Side-chain swaps in a minibinder against LolSOBPb

The target is LolSOBPb, from sand flies (Phlebotominae): MRYQYFILFAFFFLAYQTRAESPQRKCLRELEGTQVNCITYCTYNHYGFTNKNYKITKKHIEKFRDILIEYKAIPLSDNSKITNHIKACAKKAKSKVSNTTEEKCEKLVEYYKCVVDGKTLSWNLYAKVIDKYDKTFNV

The starting design is a 69-residue minibinder: GFSPAEIAEIEAELKKLTDADLQIAQMYLQDRLSAILDSPNPKTPADKEEIVELEQAIDTIEKVMMANS

Predicted complex (target, then binder):
């Protein structure tokens, strides 16, 4: 399959073929054309990684950690390391002033980038694990 | 699988994307890969080739994200 048709084909077919809609598919369908930077917030709210007010509490940090360990993106022996990493990223996100919806959404994109840094947490392992978790939902 | 020239073209296009768009591309590609891998149907030769290409594309996104970080 040629790369240009591959990328375009994947986008169209995934959007077209859902019987049950996961948070990822719903958030993409609703926001892709209008508020792309809010897709992270939308999915993270469904996952329990943030609340509806764009806030990241201790409960949300622990949920994120627990999912990464349960689905094996992070070994159990690194529980403290990943917890401290996510906590540091949440603290950094909380310190940014955000007044508009766009700014609040961008703050969560930056939170994602901080957590998924390619060092503490691999981009490819994150993508695989989150996709598995996402498919446990029917929204 | 993609040739080295095709991977270079994919990488060039991915470098034009914002971090939000790169995350979206990753979401789409991983969802398709998981659908093939998790299907109870036996993998056809076409399925196996698509798996290789999806994995190559996902790895290229990782490369671009690493370069951006």
């Amino acid at each position: 399959m040629r790369y240009q048709y591959f990328i375009l084909f994947a986008f169209f077919f995934l959007a077209y073929q859902t019987r049950a809609e996961s948070p990822q598919r719903k958030c993409l369908r609703e926001l892709e054309g209008t508020q792309v930077n809010c897709i992270t917030y939308c999915t993270y709210n469904h996952y329990g990684f943030t609340n509806k007010n764009y806030k990241i509490t201790k409960k949300h940090i622990e949920k994120f950690r627990d999912i990464l360990i349960e689905y094996k993106a992070i070994p159990l022996s690194d529980n403290s390391k990943i917890t401290n990493h996510i906590k540091a990223c949440a603290k950094k996100a909380k310190s940014k002033v955000s007044n508009t919806t766009e700014e609040k959404c961008e703050k969560l994109v930056e939170y994602y980038k901080c957590v998924v840094d390619g060092k503490t947490l691999s981009w490819n392992l994150y993508a695989k694990v989150i996709d598995k978790y996402d498919k446990t939902f029917n929204v | 699988g993609f040739s080295p020239a095709e991977i270079a073209e994919i990488e060039a296009e991915l470098k034009k994307l914002t971090d939000a768009d790169l995350q979206i591309a990753q979401m789409y590609l991983q969802d398709r890969l998981s659908a093939i891998l998790d299907s109870p149907n036996p993998k056809t030769p076409a399925d196996k080739e698509e798996i290789v290409e999806l994995e190559q594309a996902i790895d290229t996104i990782e490369k671009v994200m690493m370069a951006n970080s």

The site is mostly helical. The binder's second helix runs past target Leu28, Glu32, Val36 and Ile39, and also reaches target Tyr112, Lys113, Asp131 and Lys135. Its third helix lies by target Trp123. Every structure and outcome here is computed, and none is measured. Each candidate carries one or more swaps and is compared with the incumbent, the best design so far.

Binder Glu9, in the first helix, has no steady contact with the target. What does E9M do?

Prediction: The candidate underperforms in silico, and its pose is too uncertain to interpret. The contacts do not explain the loss.

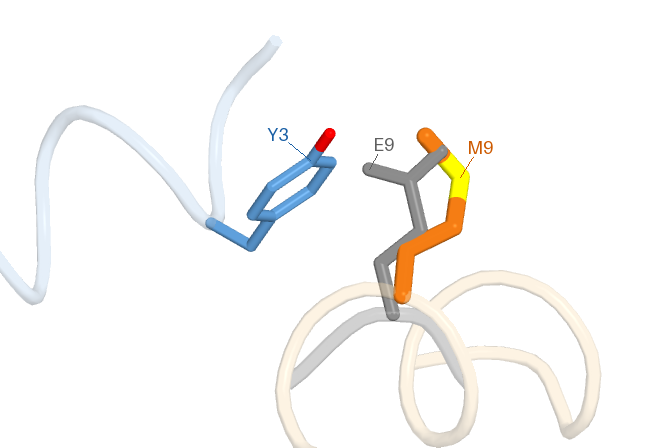
E9M is shown with target Tyr3, with the old side chain in gray, the new one in orange and the target residue in blue. These views use one predicted model apiece and draw its polar contacts as dashes; some don't hold up in repeat predictions, and the text doesn't count them.

Binder Ile24, in the second helix, rests against target Leu28, Val36 and Ile39. How does I24V, which removes one carbon, compare?

Prediction: It brings a large predicted gain and becomes the incumbent. Val24 keeps only the contact with target Leu28. A smaller branched side chain may let the helix settle more comfortably, though the contacts alone do not account for so large an effect.

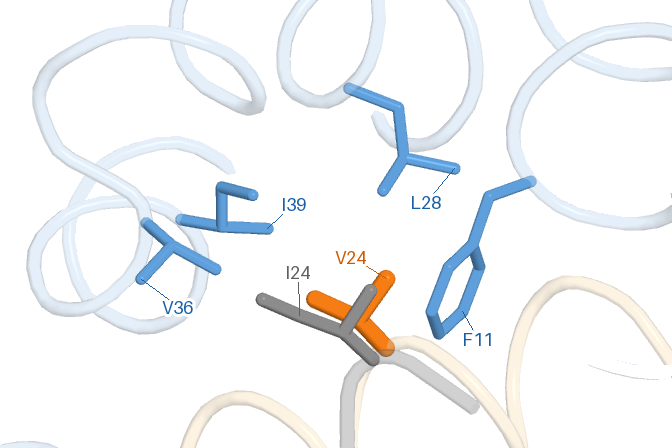
I24V is shown with target Phe11, Leu28, Val36 and Ile39.

A turn along, binder Tyr28 touches target Ala10, Phe11, Leu14, Leu28 and Glu32, and hydrogen-bonds to Glu32 and the Phe11 backbone. What happens when Y28F removes its hydroxyl?

Prediction: The swap is predicted to weaken binding. Phe28 touches only target Ala10 and Leu14, while binder Val24 picks up target Ile39. The missing hydrogen bonds are the likely cost.

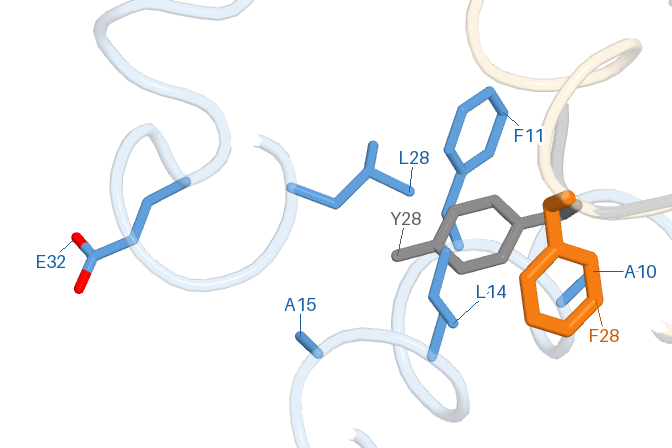
Y28F is shown with target Ala10, Phe11, Leu14, Leu28 and Glu32.

Binder Met27 lies against target Gln24, Leu28 and Ile39, next to binder Tyr28. In the third helix, binder Glu62 touches target Trp123 and hydrogen-bonds to Asn124. How do M27I, Y28K and E62Y fare together?

Prediction: Predicted binding is reduced. In a shifted pose, Ile27 misses target Ile39, Lys28 forms a salt bridge with target Glu32, and Tyr62 hydrogen-bonds to the target backbone at Val116 and Gly118. Binder Gln26 and Gln30 both leave target Ala127. Lost packing may outweigh the new polar contacts, but no single swap can be blamed.

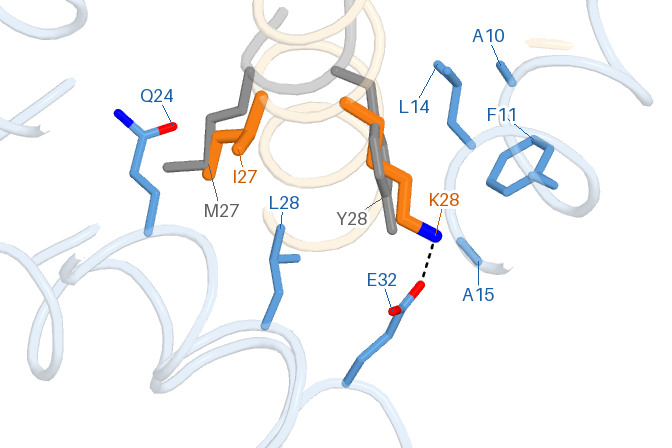
Y28K and M27I are shown with target residues including Gln24, Leu28 and Glu32.

What if binder Glu62, beside target Trp123 and Asn124, becomes nonpolar through E62L?

Prediction: The result is a predicted loss. Leu62 still meets target Trp123 but cannot hydrogen-bond to Asn124. The pose moves, and binder Gln30 comes away from target Lys128 and Asp131. Position 62 seems to need a polar group as well as bulk.

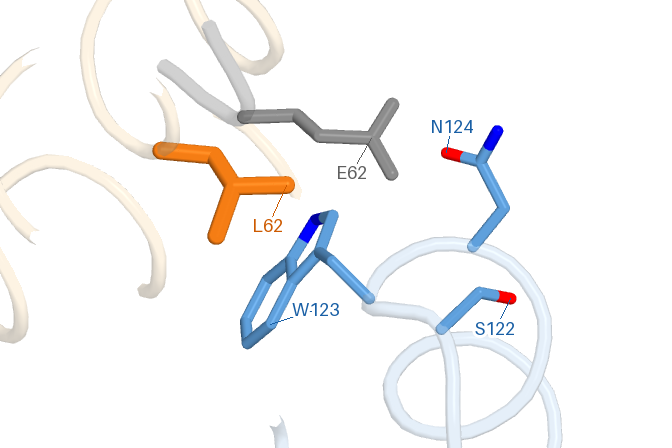
E62L is shown with target Ser122, Trp123 and Asn124.

Binder Tyr28 still spans target Ala10, Phe11, Leu14, Leu28 and Glu32. What does Y28K do by itself?

Prediction: It outperforms the incumbent in silico and is carried forward. The pose shifts, with Lys28 lying along target Leu28 and forming a salt bridge with Glu32. The order of lysine, then tyrosine, then phenylalanine suggests that a partner for this acid matters more than a ring. The earlier triple swap's loss therefore probably involves its other changes.

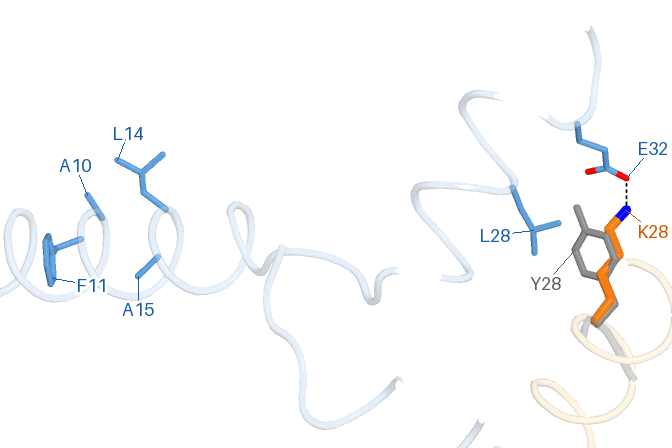
Y28K is shown with target Phe11, Leu14, Leu28 and Glu32.

Binder Asp21, early in the second helix, only grazes target Val36. What follows from reversing its charge with D21R?

Prediction: This candidate is expected to be a stronger binder and takes over as incumbent. Arg21 rests on target Val36. No salt bridge appears, so the benefit may come from the longer side chain covering a nonpolar surface.

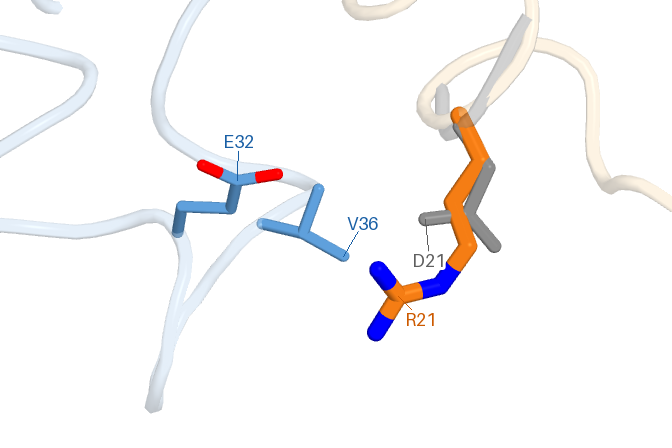
D21R is shown with target Glu32 and Val36.

Binder Asp19, in the same helix, lies against target Lys113 and forms a salt bridge with it. How does D19S compare?

Prediction: Predicted binding is essentially unchanged, and Asp19 stays. Ser19 touches target Lys113 and hydrogen-bonds to it, which may make up for the lost charge pair.

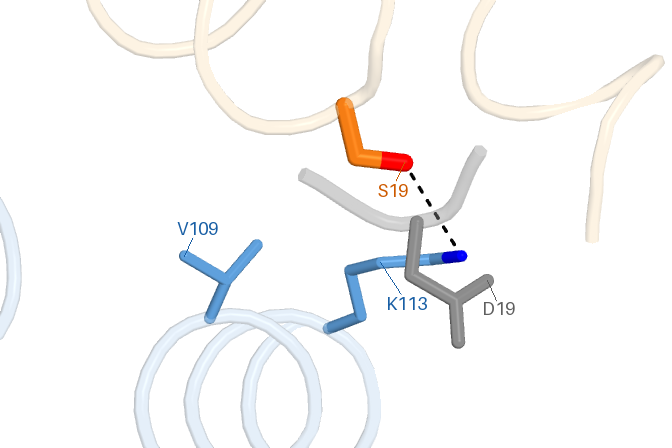
D19S is shown with target Val109 and Lys113.

Binder Gln30, further along the second helix, contacts target Ala127, Lys128 and Asp131. What is the effect of Q30M?

Prediction: The two designs perform about equally in silico, so the incumbent remains. Met30 has the same neighbors, and binder Ser34 adds a hydrogen bond to target Lys135. The glutamine's amide appears to contribute little.

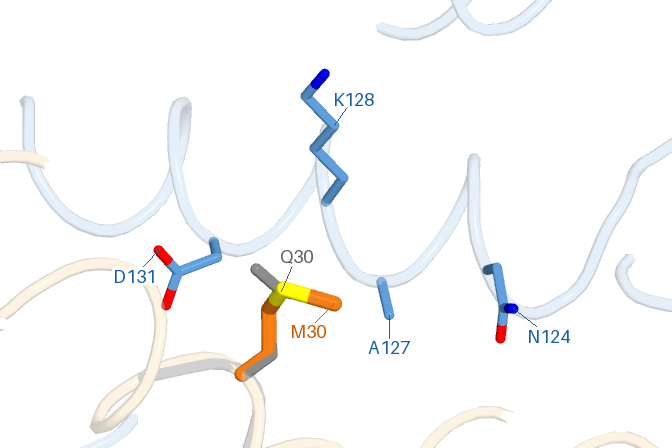
Q30M is shown with target Asn124, Ala127, Lys128 and Asp131.

Binder Asp19 pairs with target Lys113, binder Lys28 pairs with target Glu32, and binder Glu62 touches target Trp123. What comes of combining D19R, K28M and E62K?

Prediction: There is a large predicted loss, and the binder cannot be placed reliably. Plausibly Arg19 repels target Lys113 while Met28 gives up the salt bridge to target Glu32, but the effects of the three swaps cannot be separated.

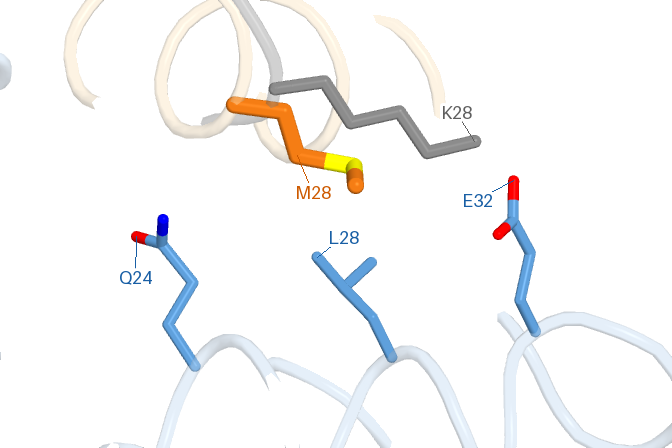
K28M is shown with target Gln24, Leu28 and Glu32, with the variant laid onto the earlier design's pose.

Binder Gln23, in the second helix, hydrogen-bonds to target Thr40 and touches Tyr112. In the third, binder Ile58 skims target Asn124, and binder Glu62 meets target Trp123. How do Q23V, I58L and E62Y fare as a set?

Prediction: Predicted binding is improved, and all three enter the incumbent. Val23 keeps target Tyr112 but drops the Thr40 bond, and Leu58 reaches target Trp123. Tyr62 lies against target Val116 and Trp123 and hydrogen-bonds to the backbone of Val116 and Gly118. Binder Gln26 also moves onto the tryptophan. Fuller packing around that ring is a likely reason, though the credit belongs to the set.

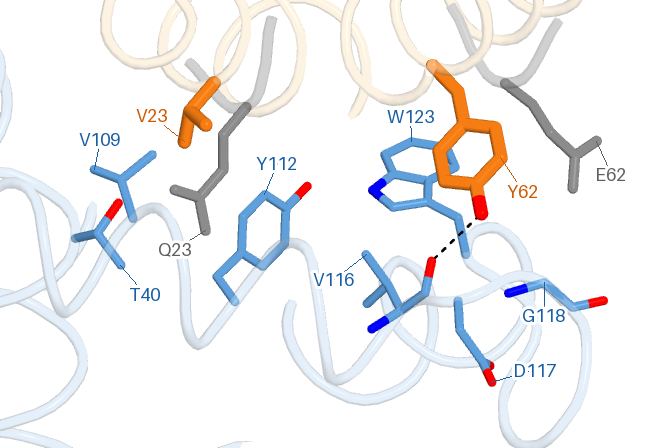
E62Y and Q23V are shown with target Thr40, Tyr112, Val116, Gly118 and Trp123.

Binder Ser34, late in the second helix, hydrogen-bonds to target Asp131. What does S34R do?

Prediction: It makes no clear difference in silico and is not kept. Arg34 leans on target Asp131 without forming a salt bridge, apparently trading one modest contact for another.

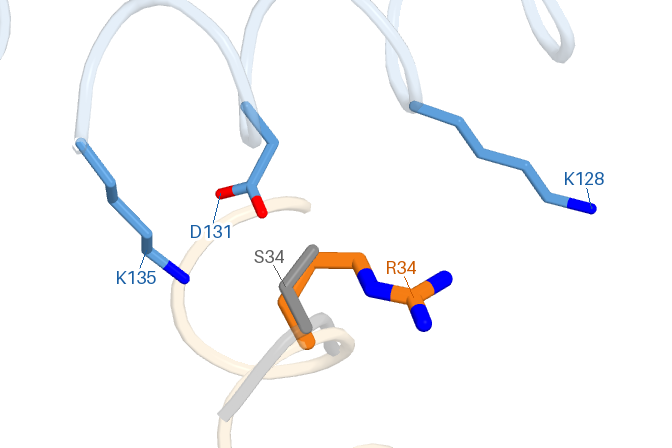
S34R is shown with target Lys128, Asp131 and Lys135.

Binder Asp19 still pairs with target Lys113, but now sits near the like charges of target Glu106 and Glu110. How does D19Q fare?

Prediction: Expected binding stays about level, and the incumbent stands. Gln19 touches and hydrogen-bonds to target Lys113. Relief from repulsion may offset the lost salt bridge, and, as with serine, a neutral polar partner seems sufficient.

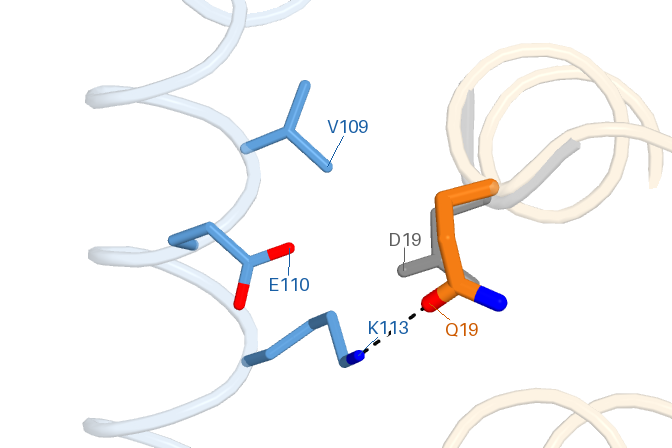
D19Q is shown with target Val109, Glu110 and Lys113.

Binder Arg21 rests on target Val36, and binder Asp31 pairs with target Lys135 near Asp131. Binder Met65, in the third helix, lies against target Tyr112 and Lys113, with its backbone hydrogen-bonded to that lysine. What do R21E, D31N and M65Q do together?

Prediction: The combination is expected to be a weaker binder. Glu21 still touches target Val36, while Gln65 keeps target Lys113 and hydrogen-bonds to Tyr112. Asn31 loses the salt bridge to target Lys135, although binder Asp38 takes it up. Altered charges or reduced nonpolar packing could be responsible, but neither is isolated.

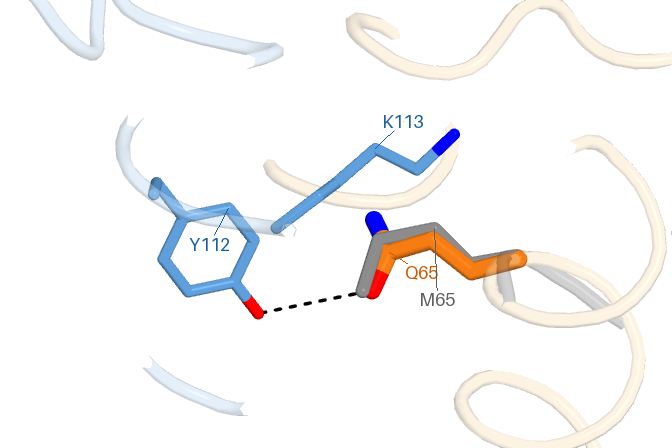
M65Q is shown with target Tyr112 and Lys113.

Binder Ala20, in the second helix, sits against target Val36 and Asn37. What changes when A20S adds a hydroxyl?

Prediction: Predicted binding is about the same, so Ala20 remains. Ser20 has the same neighbors and forms no new hydrogen bond with the target, suggesting that either small residue fits.

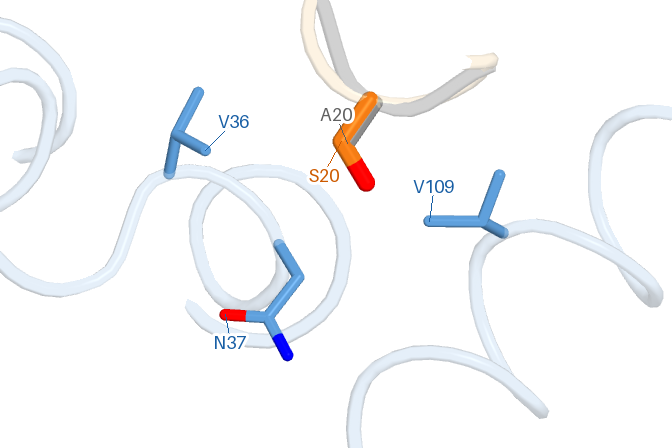
A20S is shown with target Val36, Asn37 and Val109.

Binder Met65 lies across target Tyr112 and Lys113. What is the effect of M65A?

Prediction: The candidate underperforms in silico by a wide margin. Ala65 hardly reaches target Lys113, and the backbone hydrogen bond is gone. Binder Gln26 also loses its hold on target Tyr112 and Trp123. The methionine's bulk probably helps seat this whole region.

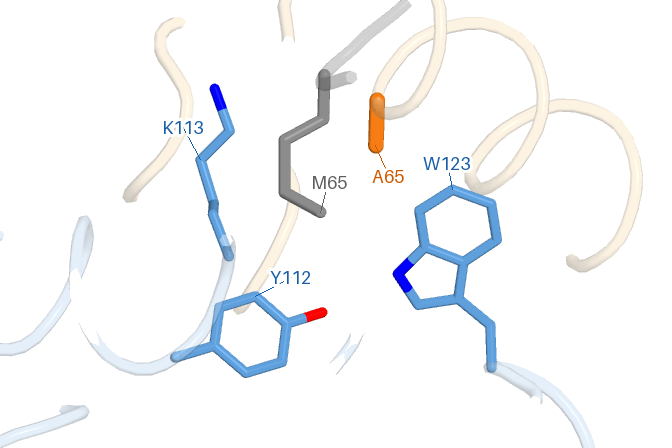
M65A is shown with target Tyr112, Lys113 and Trp123.

How does M65L compare, with a branched side chain replacing the methionine beside target Tyr112 and Lys113?

Prediction: It roughly ties in silico, and Met65 stays. Leu65 no longer touches target Tyr112 but keeps both the packing and the backbone hydrogen bond with Lys113. That points to the lysine as the more important partner.

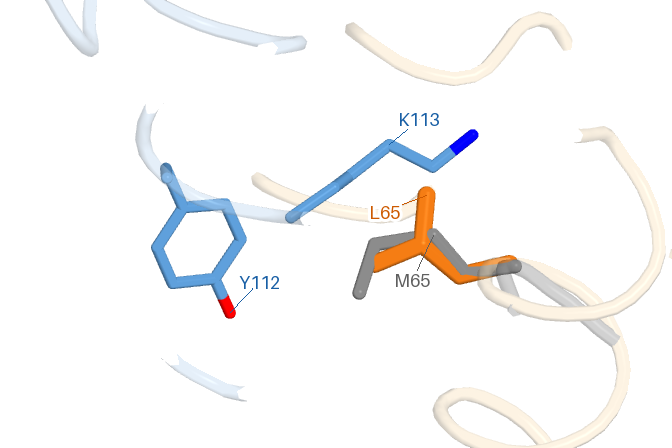
M65L is shown with target Tyr112 and Lys113.

What about M65R, which replaces the same methionine, against target Tyr112 and Lys113, with a long, charged side chain?

Prediction: It is predicted to weaken binding greatly. Arg65 touches target Tyr112 and hydrogen-bonds to it and to the Val116 backbone, but leaves Lys113. Binder Tyr62 loses its contacts with target Val116. The arginine is probably repelled by the lysine and may compete with Tyr62 for the target loop.

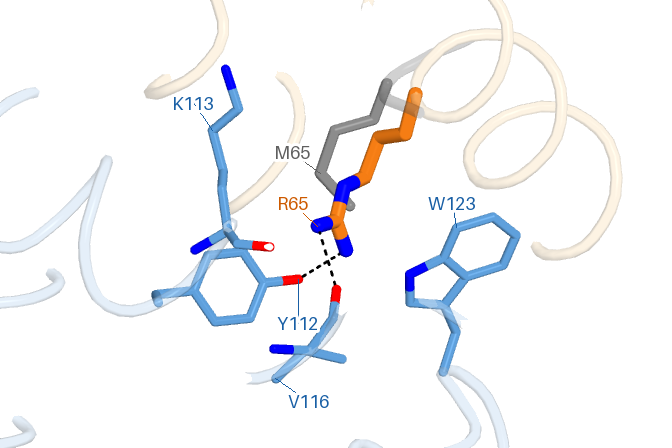
M65R is shown with target Tyr112, Lys113, Val116 and Trp123, with the old binder laid onto the new pose.

Binder Tyr62 touches target Val116 and Trp123 and hydrogen-bonds to the backbone of Val116 and Gly118. What does Y62I do?

Prediction: The swap gives a predicted loss. Ile62 retains only target Trp123. As with leucine earlier, a purely nonpolar side chain here cannot hydrogen-bond to the target, which likely explains the drop.

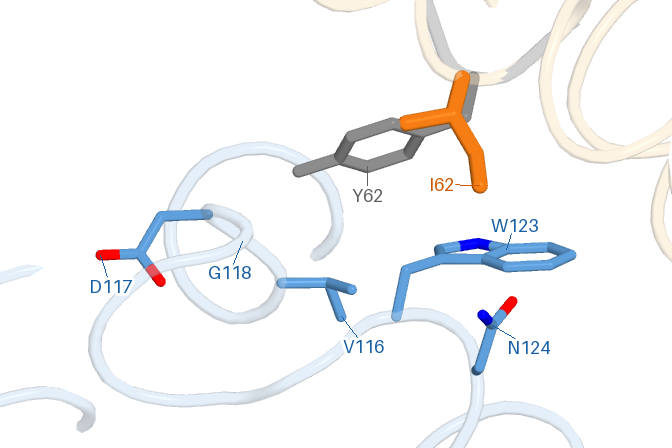
Y62I is shown with target Val116, Asp117, Gly118, Trp123 and Asn124.

The best design overall carries D21R, Q23V, I24V, Y28K, I58L and E62Y. It far outperforms the start in silico, and its interface is modelled with confidence.

Its sequence is: GFSPAEIAEIEAELKKLTDARLVVAQMKLQDRLSAILDSPNPKTPADKEEIVELEQALDTIYKVMMANS

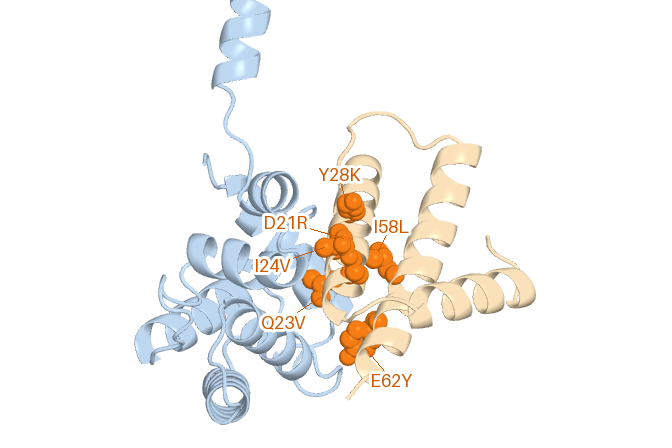
The final complex is shown with the target in pale blue, the binder in pale orange and the side chains that differ from the start as orange spheres.

The predictions favor a binder that engages this target with two helices. On the binder's second helix, they prefer valine to isoleucine at position 24, against target Leu28, along with lysine at 28 to pair with target Glu32 and arginine at 21 to cover target Val36. Binder Met27 and Asp31 are reasonable to keep, though they are changed only in combinations. On the third helix, the predictions favor tyrosine at 62, reaching both target Trp123 and the loop backbone at Val116 and Gly118, and methionine or leucine at 65, against target Lys113. Binder Val23 and Leu58 add nonpolar contact with target Tyr112 and Trp123 respectively, but are supported only as part of a set.

Binder positions 19, 20, 30 and 34 tolerate the single swaps tried. The predictions argue against alanine or arginine at 65, purely aliphatic residues at 62, and a side chain at 28 that offers target Glu32 no polar partner.